# Editing a nanobody against a Campylobacterales arsenate reductase

The surface covered by the binder, on an arsenate reductase from Campylobacterales, runs along a strand, through a loop and onto a helix near the C-terminus, and takes in a second, largely helical patch nearby. It mixes aliphatic side chains with acidic ones. The binder is a 117-residue nanobody (VHH). All structures and binding outcomes described here come from computation, and none has been tested at the bench.

Target sequence: MKVYGIKNCDSVRKAVRFLRDRNIDFEMVDFKVNPVGCDTIERWLRQIPVEALFNSRGTSYRRLGLKKLDLDDDQKREWLCRENMLIKRPVIECDDGDIVVGYDEELYKDLFNGQCDT

Starting nanobody: QVQLVESGGGLVQAGGSLRLSCAASGIDFRDYYMAWYRQDPGKQRALVARIKTDGSTKYDDSVKGRFTISRDNAKNTVHLQMNSLKPEDTAVYYCNALFVKVIFHYWGQGTQVTVSS

A model of the two together, with the target as the first chain:
Amino acid sequence: MKVYGIKNCDSVRKAVRFLRDRNIDFEMVDFKVNPVGCDTIERWLRQIPVEALFNSRGTSYRRLGLKKLDLDDDQKREWLCRENMLIKRPVIECDDGDIVVGYDEELYKDLFNGQCDT
Amino acid sequence: QVQLVESGGGLVQAGGSLRLSCAASGIDFRDYYMAWYRQDPGKQRALVARIKTDGSTKYDDSVKGRFTISRDNAKNTVHLQMNSLKPEDTAVYYCNALFVKVIFHYWGQGTQVTVSS
């Protein structure tokens, strides 16, 4: 299991705490230290639509001025590869490649009981 | 465009039964957890029952043994069989579809269930 995000993000901290409290083994991948490339982004986008991974409410979206560009899906995909700070977080990736984007404690209790059960 | 349409609500006497139905369109039903929530006036929506993609179920303690959630993936429908109804079961009931991979909820408009003594 891998947890992708930024260590300082509240949702990422909650997800990590949930997993640690239950002794679930995982690797933390911090985008600021170990950015992901297009191969990883495309693997995730085979499971979810791009708007579900693309953070249009964050500081990076505003700082880059992306609202006025009226990005289409292909452009959003390219931006996610170049600017990992645009990725919604956390992304939980199971060993079989299945993902869950975001944090919800009640749902996590149903999904992460020693293993991914998505 | 995703749409969830509830039906089967109404007025029933205590001890009676109702069957709620929810028809879903614009989604692949196999990718969604389906659920029924209820809302009391001035309160947040609360989970009543959920059925996962694999058919496994979860119920609020207050309805266990009385309510049964089921799904028909071929017809894109989910049902709530409500037996042994009590006045405290009176609420607006909402169909919910959850895309678990991104923790995203779709909601129906709700159906009123009123249980008279």
């Amino acid at each position: 299991m891998k947890v992708y995000g930024i260590k300082n993000c509240d949702s990422v901290r909650k997800a990590v705490r949930f997993l640690r409290d239950r002794n679930i083994d995982f690797e933390m991948v911090d985008f600021k230290v170990n950015p992901v490339g297009c191969d990883t982004i495309e693997r995730w986008l085979r499971q979810i639509p791009v708007e579900a991974l693309f953070n249009s409410r964050g500081t990076s979206y505003r700082r880059l001025g992306l609202k006025k560009l009226d990005l289409d899906d292909d452009q959003k995909r390219e931006w996610l590869c170049r600017e990992n700070m645009l990725i919604k977080r956390p992304v939980i990736e199971c060993d079989d490649g299945d993902i869950v984007v975001g944090y919800d404690e009640e749902l996590y209790k149903d999904l992460f009981n020693g293993q991914c059960d998505t | 465009q995703v749409q969830l349409v509830e039906s089967g609500g109404g007025l029933v006497q205590a001890g009676g039964s109702l069957r709620l139905s929810c028809a879903a369109s614009g989604i692949d039903f196999r990718d969604y957890y389906m659920a029924w929530y209820r809302q009391d006036p001035g309160k947040q929506r609360a989970l009543v029952a959920r059925i996962k993609t694999d058919g496994s179920t979860k119920y609020d303690d207050s309805v266990k043994g009385r309510f049964t959630i089921s799904r028909d993936n071929a017809k894109n429908t989910v049902h709530l069989q409500m037996n042994s109804l009590k006045p405290e079961d009176t609420a607006v009931y909402y169909c919910n579809a959850l895309f678990v991979k991104v923790i995203f909820h779709y909601w129906g408009q709700g159906t009123q269930v009123t249980v008279s003594s």

Residues are numbered sequentially along each chain, without an antibody numbering scheme. At the start, CDR3 supplies most of the interface. Binder Leu98 and Val100 lie against target Leu107, while binder Phe99 and Val102 meet target Ile48. Binder Lys101 pairs backbones with the target strand, and binder Ile103 covers the adjoining loop. Binder Tyr33 in CDR1 and Lys52 in CDR2 reach the target helix.

Each candidate edits the binder and is compared with its parent, the best design up to that point.

## Histidine 105 to glutamine

The predicted effect of this CDR3 edit is negative. Histidine has no stable contact with the target, and glutamine only grazes target Leu107. Elsewhere, binder Tyr33 leaves target Leu111 and binder Lys52 loses its hydrogen bond to the backbone of target Asp110. These losses may outweigh the relief of moving binder Asp54 away from the similarly charged target Asp117. The starting design remains the parent.

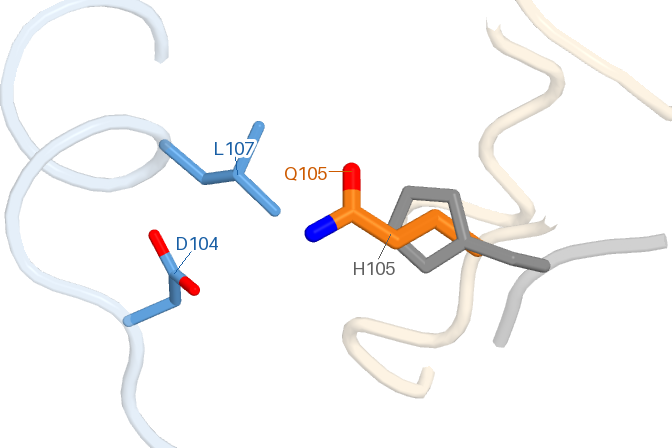
Histidine 105 to glutamine near target Asp104 and Leu107, with the old side chain in gray, the new one in orange and target residues in blue. Here and below, any dashes link polar atoms that lie close in one sampled model; the text follows the consensus of the predictions, so the two can differ.

## Tyrosine 33 to leucine, valine 100 to leucine, lysine 101 to tyrosine and isoleucine 103 to leucine

This candidate ranks far lower, and the model cannot place it reliably. In the parent, binder Lys101 hydrogen-bonds to target Gln47 and forms a salt bridge with target Asp98, which uncharged tyrosine cannot do. Both binder Tyr33 and Val100, which cover target Leu107 and Leu111, also change shape, so no single edit can be blamed.

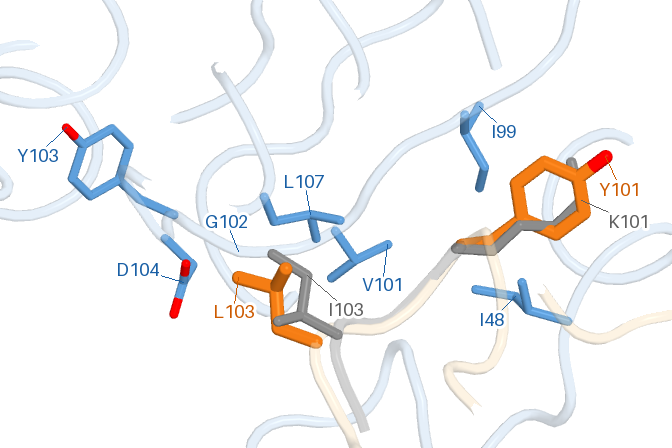
Isoleucine 103 to leucine and lysine 101 to tyrosine, with target Ile48, Val101, Tyr103 and Leu107.

## Phenylalanine 99 to aspartate, valine 100 to isoleucine, lysine 101 to arginine and isoleucine 103 to proline

A large predicted loss follows these CDR3 edits, with no dependable binding geometry. Binder Ile103 spreads across target Val100, Gly102, Tyr103, Asp104 and Leu107. Proline has less reach and constrains the backbone, which could disturb this fit, although the other edits may contribute.

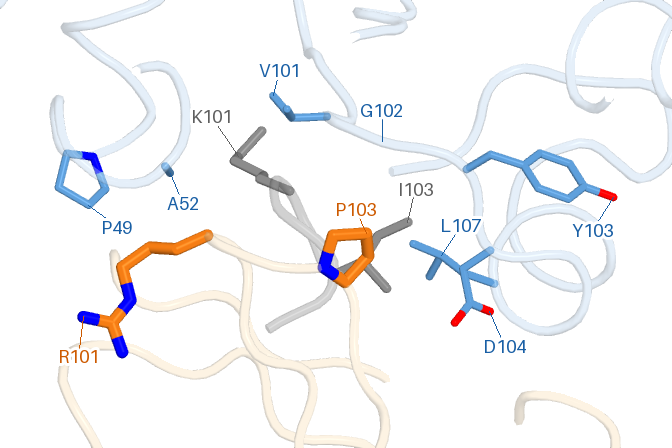
Isoleucine 103 to proline and lysine 101 to arginine, with target Val101, Gly102, Tyr103 and Leu107.

## Valine 100 to tyrosine, lysine 101 to alanine and isoleucine 103 to tryptophan

The candidate is predicted to bind far worse, and its position on the target is uncertain. Alanine removes the charge that binder Lys101 offers target Asp98. Large rings also replace compact side chains around target Leu107, where crowding is plausible.

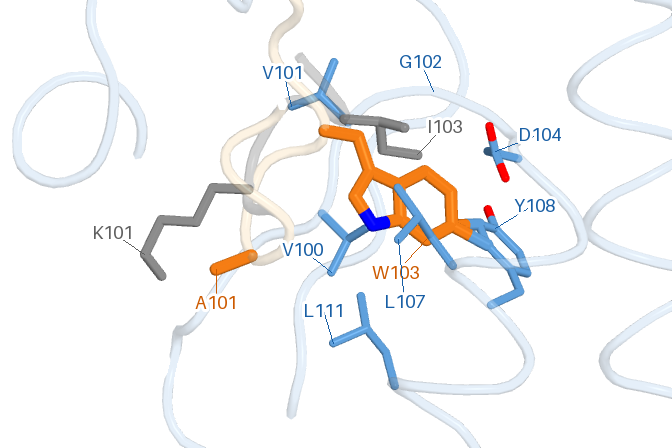
Isoleucine 103 to tryptophan and lysine 101 to alanine, with target Val101, Gly102, Leu107 and Tyr108.

## Tyrosine 33 to asparagine, arginine 50 to histidine and isoleucine 103 to tyrosine

This combination underperforms heavily in silico and yields no trustworthy complex. Small, polar asparagine is an unlikely substitute for the ring covering target Leu107 and Leu111. Histidine gives up most of the positive charge of CDR2 Arg50, which only brushes target Asp110, and binder position 103 again receives a ring. Their effects cannot be separated.

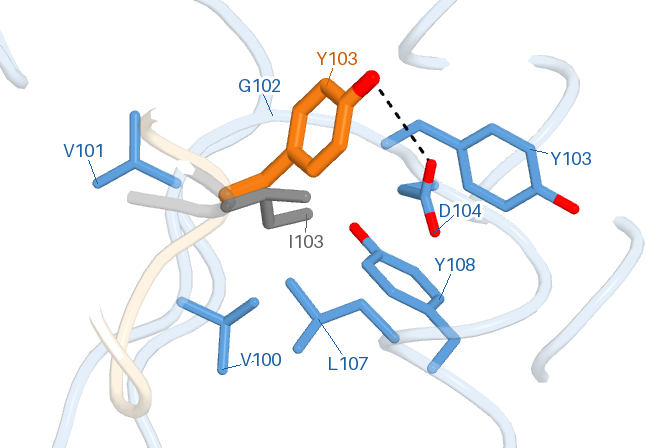
Isoleucine 103 to tyrosine beside target Gly102, Tyr103, Asp104 and Leu107.

## Leucine 98 to phenylalanine, phenylalanine 99 to histidine, valine 100 to isoleucine and valine 102 to threonine

The predicted effect is strongly negative, and the model finds no convincing placement. Binder positions 98 and 100 grow bulkier beside target Leu107, while positions 99 and 102 become more polar beside target Ile48. Either change could upset the hydrophobic fit of CDR3.

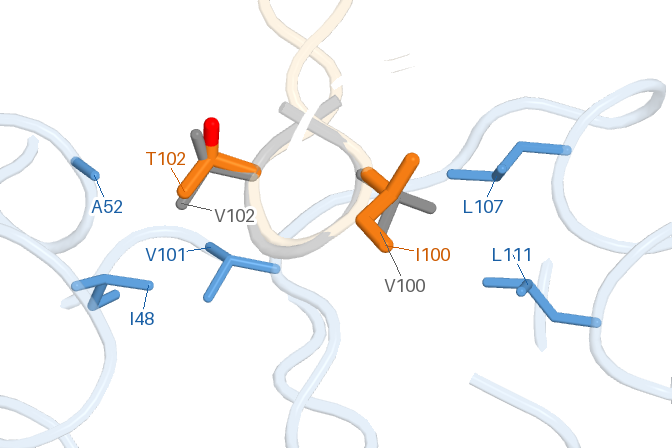
Valine 102 to threonine and valine 100 to isoleucine, with target Ile48, Ala52, Leu107 and Leu111.

## Valine 102 to threonine

Alone, this edit ranks far lower and leaves the complex poorly defined. Binder Val102 nestles against target Ile48, Ala52 and Val101. Threonine has nearly the same shape but exchanges a methyl group for a hydroxyl, suggesting that this nonpolar site does not readily accept a polar group. The edit could by itself account for the previous candidate's result.

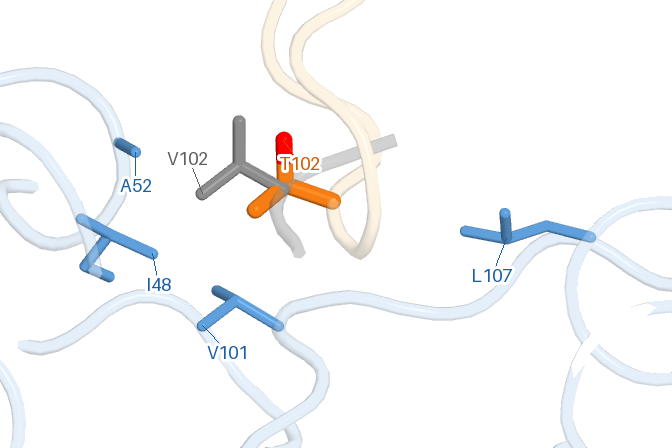
Valine 102 to threonine among target Ile48, Ala52 and Val101.

## Tyrosine 33 to valine, lysine 52 to histidine, lysine 101 to arginine and valine 102 to tryptophan

Again the predicted loss is large, with no reliable arrangement of the chains. Tryptophan may be too big for the site that binder Val102 fills between target Ile48 and Ala52. The shorter side chains at binder positions 33 and 52 may also fall short of the target helix, including the Asp110 backbone.

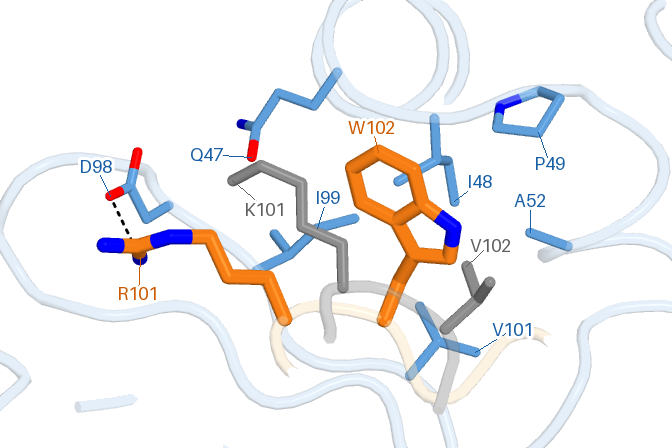
Lysine 101 to arginine and valine 102 to tryptophan, with target Gln47, Ile48, Ala52 and Asp98.

## Phenylalanine 99 to threonine

This single edit is predicted to bind far worse, and the model no longer settles on a placement. Binder Phe99 rests against target Ile48. That modest contact does not readily explain so large an effect; threonine, which branches close to the backbone, might also alter the shape of CDR3.

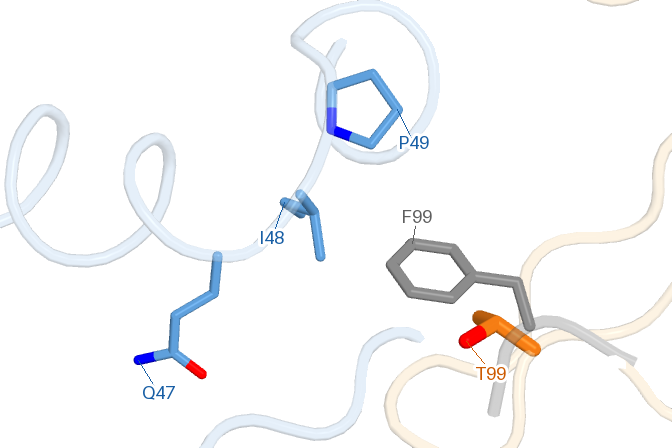
Phenylalanine 99 to threonine near target Gln47, Ile48 and Pro49.

## Isoleucine 103 to methionine

The result is a predicted gain, and this candidate becomes the parent. Methionine keeps the contacts with target Gly102, Tyr103, Asp104 and Leu107, and exchanges target Val100 for Tyr108. Its flexible, unbranched chain may follow this surface more easily than isoleucine does.

The rest of the interface adjusts. Binder Tyr33 leaves target Leu111 and hydrogen-bonds to target Asp110, while binder Lys52 trades its backbone hydrogen bond for a salt bridge with that aspartate. Binder Phe104 reaches target Glu51, and binder Asp54 moves away from target Asp117.

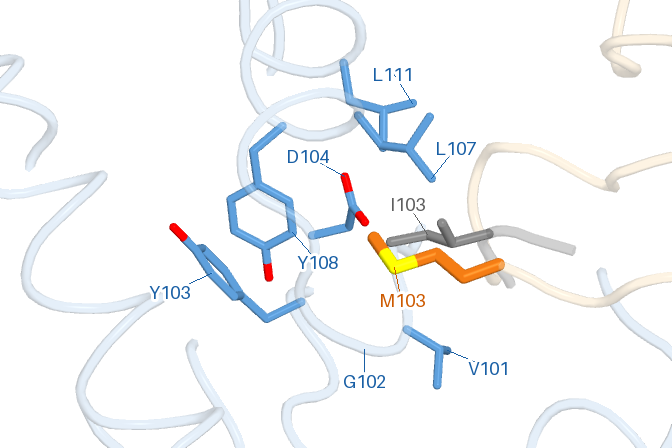
Isoleucine 103 to methionine, with target Gly102, Tyr103, Asp104, Leu107 and Tyr108.

## Lysine 52 to phenylalanine, leucine 98 to tyrosine, phenylalanine 99 to tyrosine and tyrosine 106 to valine

Against the new parent, this candidate ranks far lower and cannot be positioned with confidence. Phenylalanine cannot keep the salt bridge from binder Lys52 to target Asp110. The new tyrosines add bulk and hydroxyls near target Leu107, Ile48 and Pro49, while binder Tyr106 has only a glancing contact with that proline to lose.

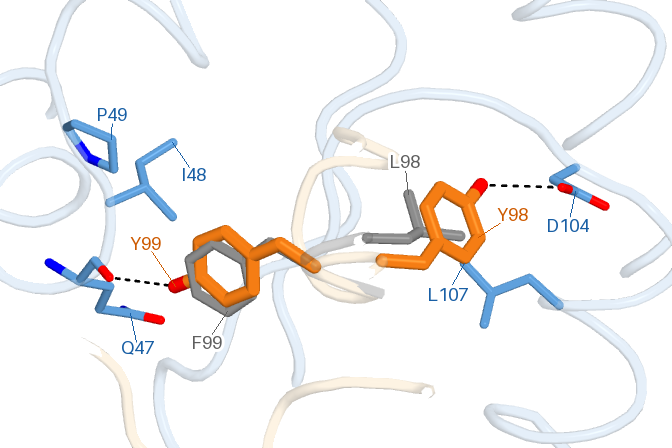
Phenylalanine 99 to tyrosine and leucine 98 to tyrosine, with target Ile48, Pro49 and Leu107.

## Tyrosine 33 to tryptophan, leucine 98 to alanine and histidine 105 to glutamine

Together these edits outperform the parent in silico, and all are carried forward. Binder Trp33 gives up tyrosine's hydrogen bond and its contact with target Leu107, but lays a broader ring over target Asp110, Leu111 and Thr118. Binder Ala98 still touches target Leu107, as does Gln105, which also hydrogen-bonds to target Asp104. In CDR2, Arg50 takes over the salt bridge to target Asp110, and Lys52 returns to that residue's backbone.

Glutamine 105 alone was a predicted loss. Either its value depends on its neighbours, or the other edits compensate for it.

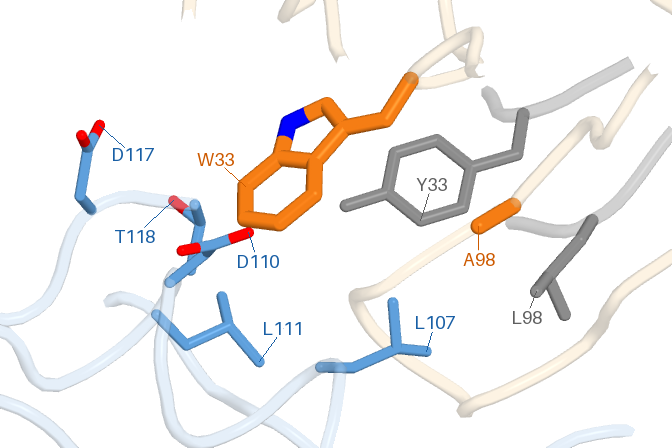
Tyrosine 33 to tryptophan and leucine 98 to alanine, with target Leu107, Asp110, Leu111 and Thr118.

## Phenylalanine 99 to alanine, valine 100 to lysine, methionine 103 to isoleucine and glutamine 105 to phenylalanine

The predicted effect is sharply negative, with no credible model of the complex. Lysine brings a charge to where binder Val100 meets target Leu107 and Leu111, and phenylalanine cannot hydrogen-bond to target Asp104 as glutamine does. The favorable methionine edit is also reversed. Binder Phe99 has no lasting target contact in this parent.

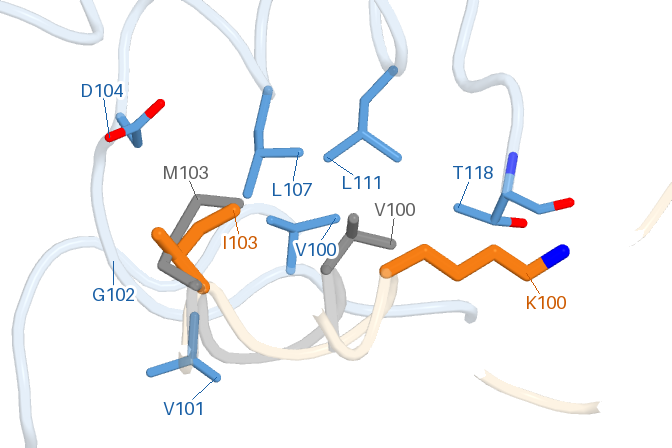
Methionine 103 to isoleucine and valine 100 to lysine, with target Gly102, Asp104, Leu107 and Leu111.

## Arginine 50 to leucine, lysine 58 to arginine, valine 100 to isoleucine and glutamine 105 to threonine

This candidate is predicted to bind far worse. Binder Leu50 touches target Asp110 but cannot form arginine's salt bridge, although Arg58 preserves the one made by Lys58. Binder Thr105 loses the hydrogen bond to target Asp104, and binder Met103 slips away from target Tyr103 and Asp104. Binder Ile100 adds a contact with target Thr118, which apparently cannot offset these losses.

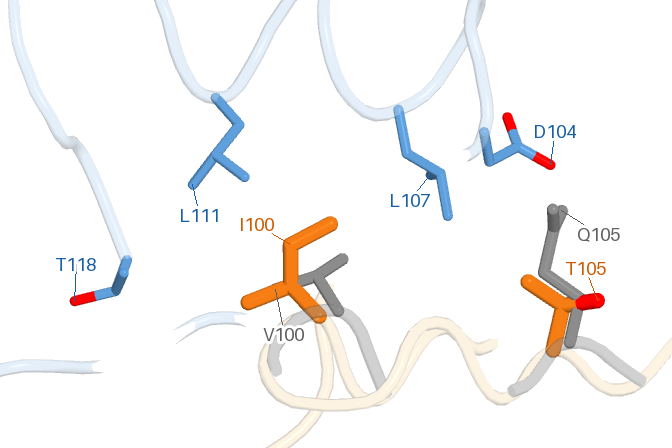
Valine 100 to isoleucine and glutamine 105 to threonine, with target Asp104, Leu107, Leu111 and Thr118.

## Tryptophan 33 to tyrosine, lysine 101 to arginine, methionine 103 to leucine and phenylalanine 104 to glutamine

The candidate ranks lower. Binder Arg101 keeps lysine's contacts and adds a salt bridge to target Asp98, Leu103 keeps methionine's and adds target Val100, and position 104 stays clear of the target. The cost may lie at the helix: binder Tyr33 hydrogen-bonds to the backbone of target Asp117 but no longer covers Asp110 or Thr118, and binder Val100 leaves target Leu107.

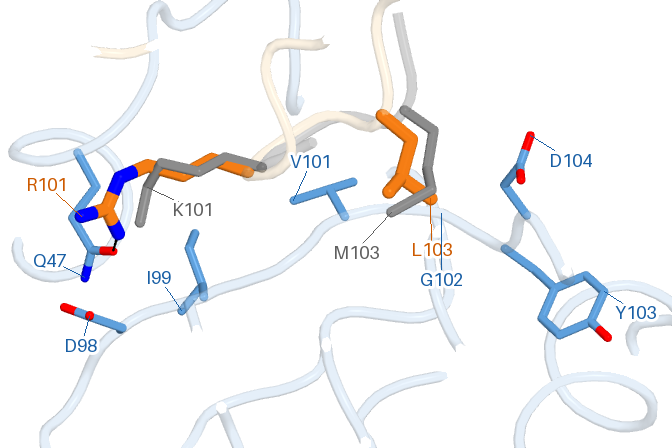
Methionine 103 to leucine and lysine 101 to arginine, with target Gln47, Asp98, Val101 and Tyr103.

## Aspartate 31 to leucine, phenylalanine 99 to aspartate, valine 102 to isoleucine and methionine 103 to leucine

The predicted effect is positive, and this set forms the next parent. Binder Ile102 holds the same contacts as valine with target Ile48 and Ala52, perhaps filling the site better. Binder Leu103 stays on the target loop, exchanging target Tyr108 for Val100. Neither CDR1 position 31 nor CDR3 position 99 steadily touches the target before or after, so phenylalanine 99 is dispensable in this setting.

Binder Val100 loses target Leu107 and binder Lys101 loses target Ile48, so the contacts alone do not explain the gain.

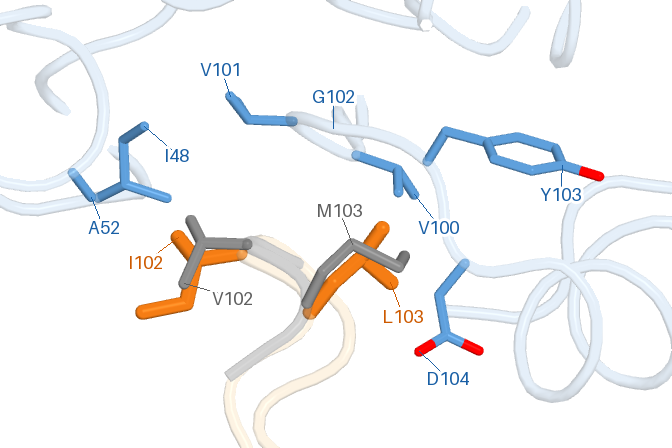
Methionine 103 to leucine and valine 102 to isoleucine, with target Ile48, Ala52, Val100 and Tyr103.

## Tryptophan 33 to histidine, lysine 52 to arginine, threonine 53 to serine and glutamine 105 to aspartate

A large predicted loss results, and the binder's placement becomes unreliable. Histidine offers much less surface than Trp33 to target Leu107, Asp110 and Leu111. Binder Asp105 puts a negative charge by target Leu107, near the acidic Asp104. The CDR2 edits are more conservative, but arginine may not reproduce the fit of Lys52 between target Asp110 and Asp117.

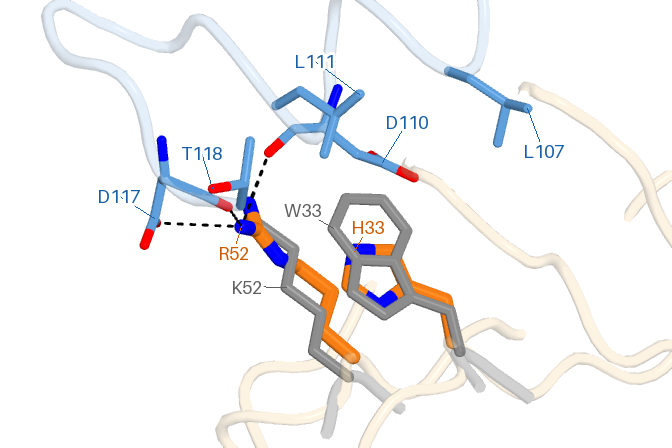
Lysine 52 to arginine and tryptophan 33 to histidine, with target Leu107, Asp110, Leu111 and Asp117.

## Valine 100 to isoleucine

Predicted binding is essentially unchanged, and the parent is retained. Both side chains touch target Leu111 and Thr118, and binder Lys101 regains target Ile48. The extra carbon appears tolerated, so it is unlikely to be the main cause of the earlier predicted losses that included it.

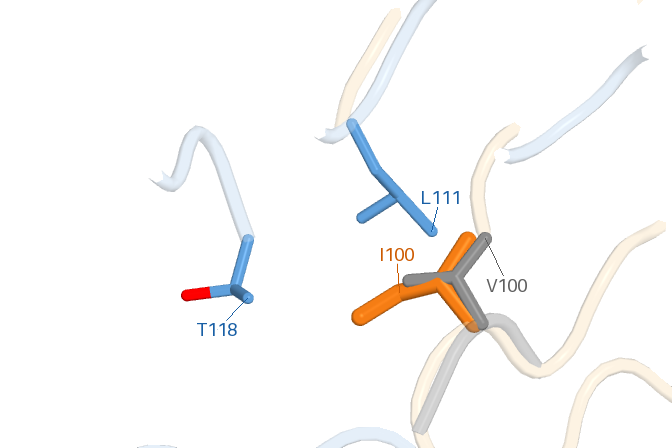
Valine 100 to isoleucine beside target Leu111 and Thr118.

## Tryptophan 33 to phenylalanine, lysine 52 to threonine, lysine 58 to methionine and valine 100 to isoleucine

This candidate underperforms by a wide margin in silico. Binder Thr52 and Met58 only skim target Asp110, losing the lysines' salt bridges to target Asp117 and Asp110 and the backbone hydrogen bond. Binder Phe33 loses target Leu107 and Ile100 loses target Thr118, though binder Ala98 and Lys101 gain contacts. Since isoleucine 100 alone is neutral, the lost charges and smaller ring are the likelier causes.

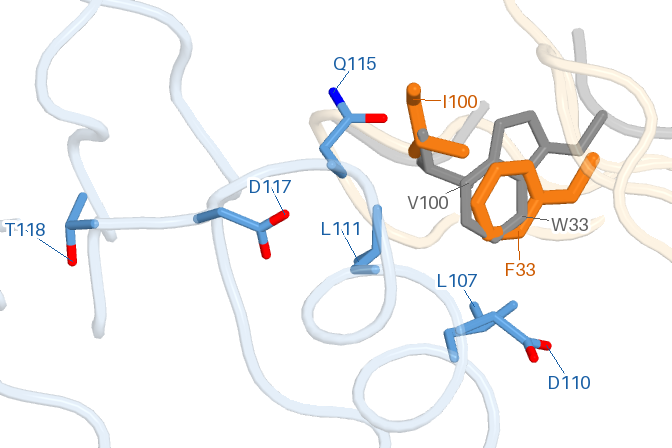
Tryptophan 33 to phenylalanine and valine 100 to isoleucine, with target Leu107, Asp110, Leu111 and Thr118.

## The best design and what the target favors

The best design ranks far higher than the start and has a confidently predicted interface. It carries Leu31, Trp33, Ala98, Asp99, Ile102, Leu103 and Gln105.

Final nanobody: QVQLVESGGGLVQAGGSLRLSCAASGIDFRLYWMAWYRQDPGKQRALVARIKTDGSTKYDDSVKGRFTISRDNAKNTVHLQMNSLKPEDTAVYYCNAADVKILFQYWGQGTQVTVSS

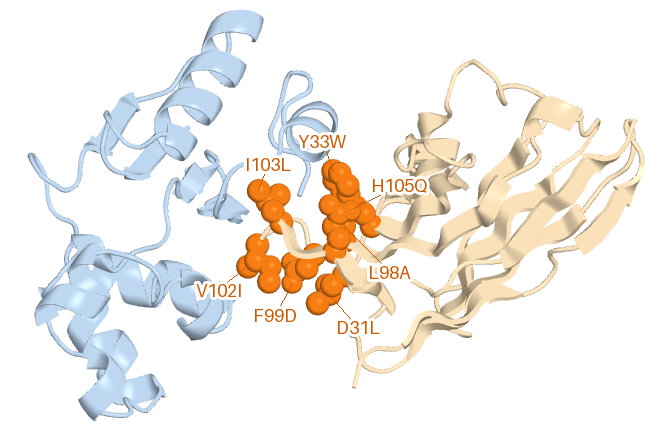
The final complex, with the target in pale blue, the binder in pale orange and side chains that differ from the start as orange spheres.

The predictions favor aliphatic side chains in CDR3: valine or isoleucine at binder position 102 against target Ile48 and Ala52, methionine or leucine at 103 over the loop leading to target Leu107, and valine or isoleucine at 100 beside target Leu111. Between them, binder Lys101 pairs with the backbone of target Val101 and engages target Gln47 and Asp98.

At the target helix, they favor a broad ring at binder position 33, with tryptophan covering target Leu107, Asp110 and Leu111. Positive charges at binder positions 50, 52 and 58 complement target Asp110 and Asp117. Binder Gln105 also touches target Leu107, and framework Tyr37 hydrogen-bonds to target Glu106.

The clearest edits to avoid, each a large predicted loss on its own, are threonine at binder position 102 and, at least in the starting loop, threonine at 99. With less certainty, because they come in combinations, the predictions also disfavor rings at binder positions 100 to 103, a charge at 100, small residues at 33 and removal of the positive charges in CDR2.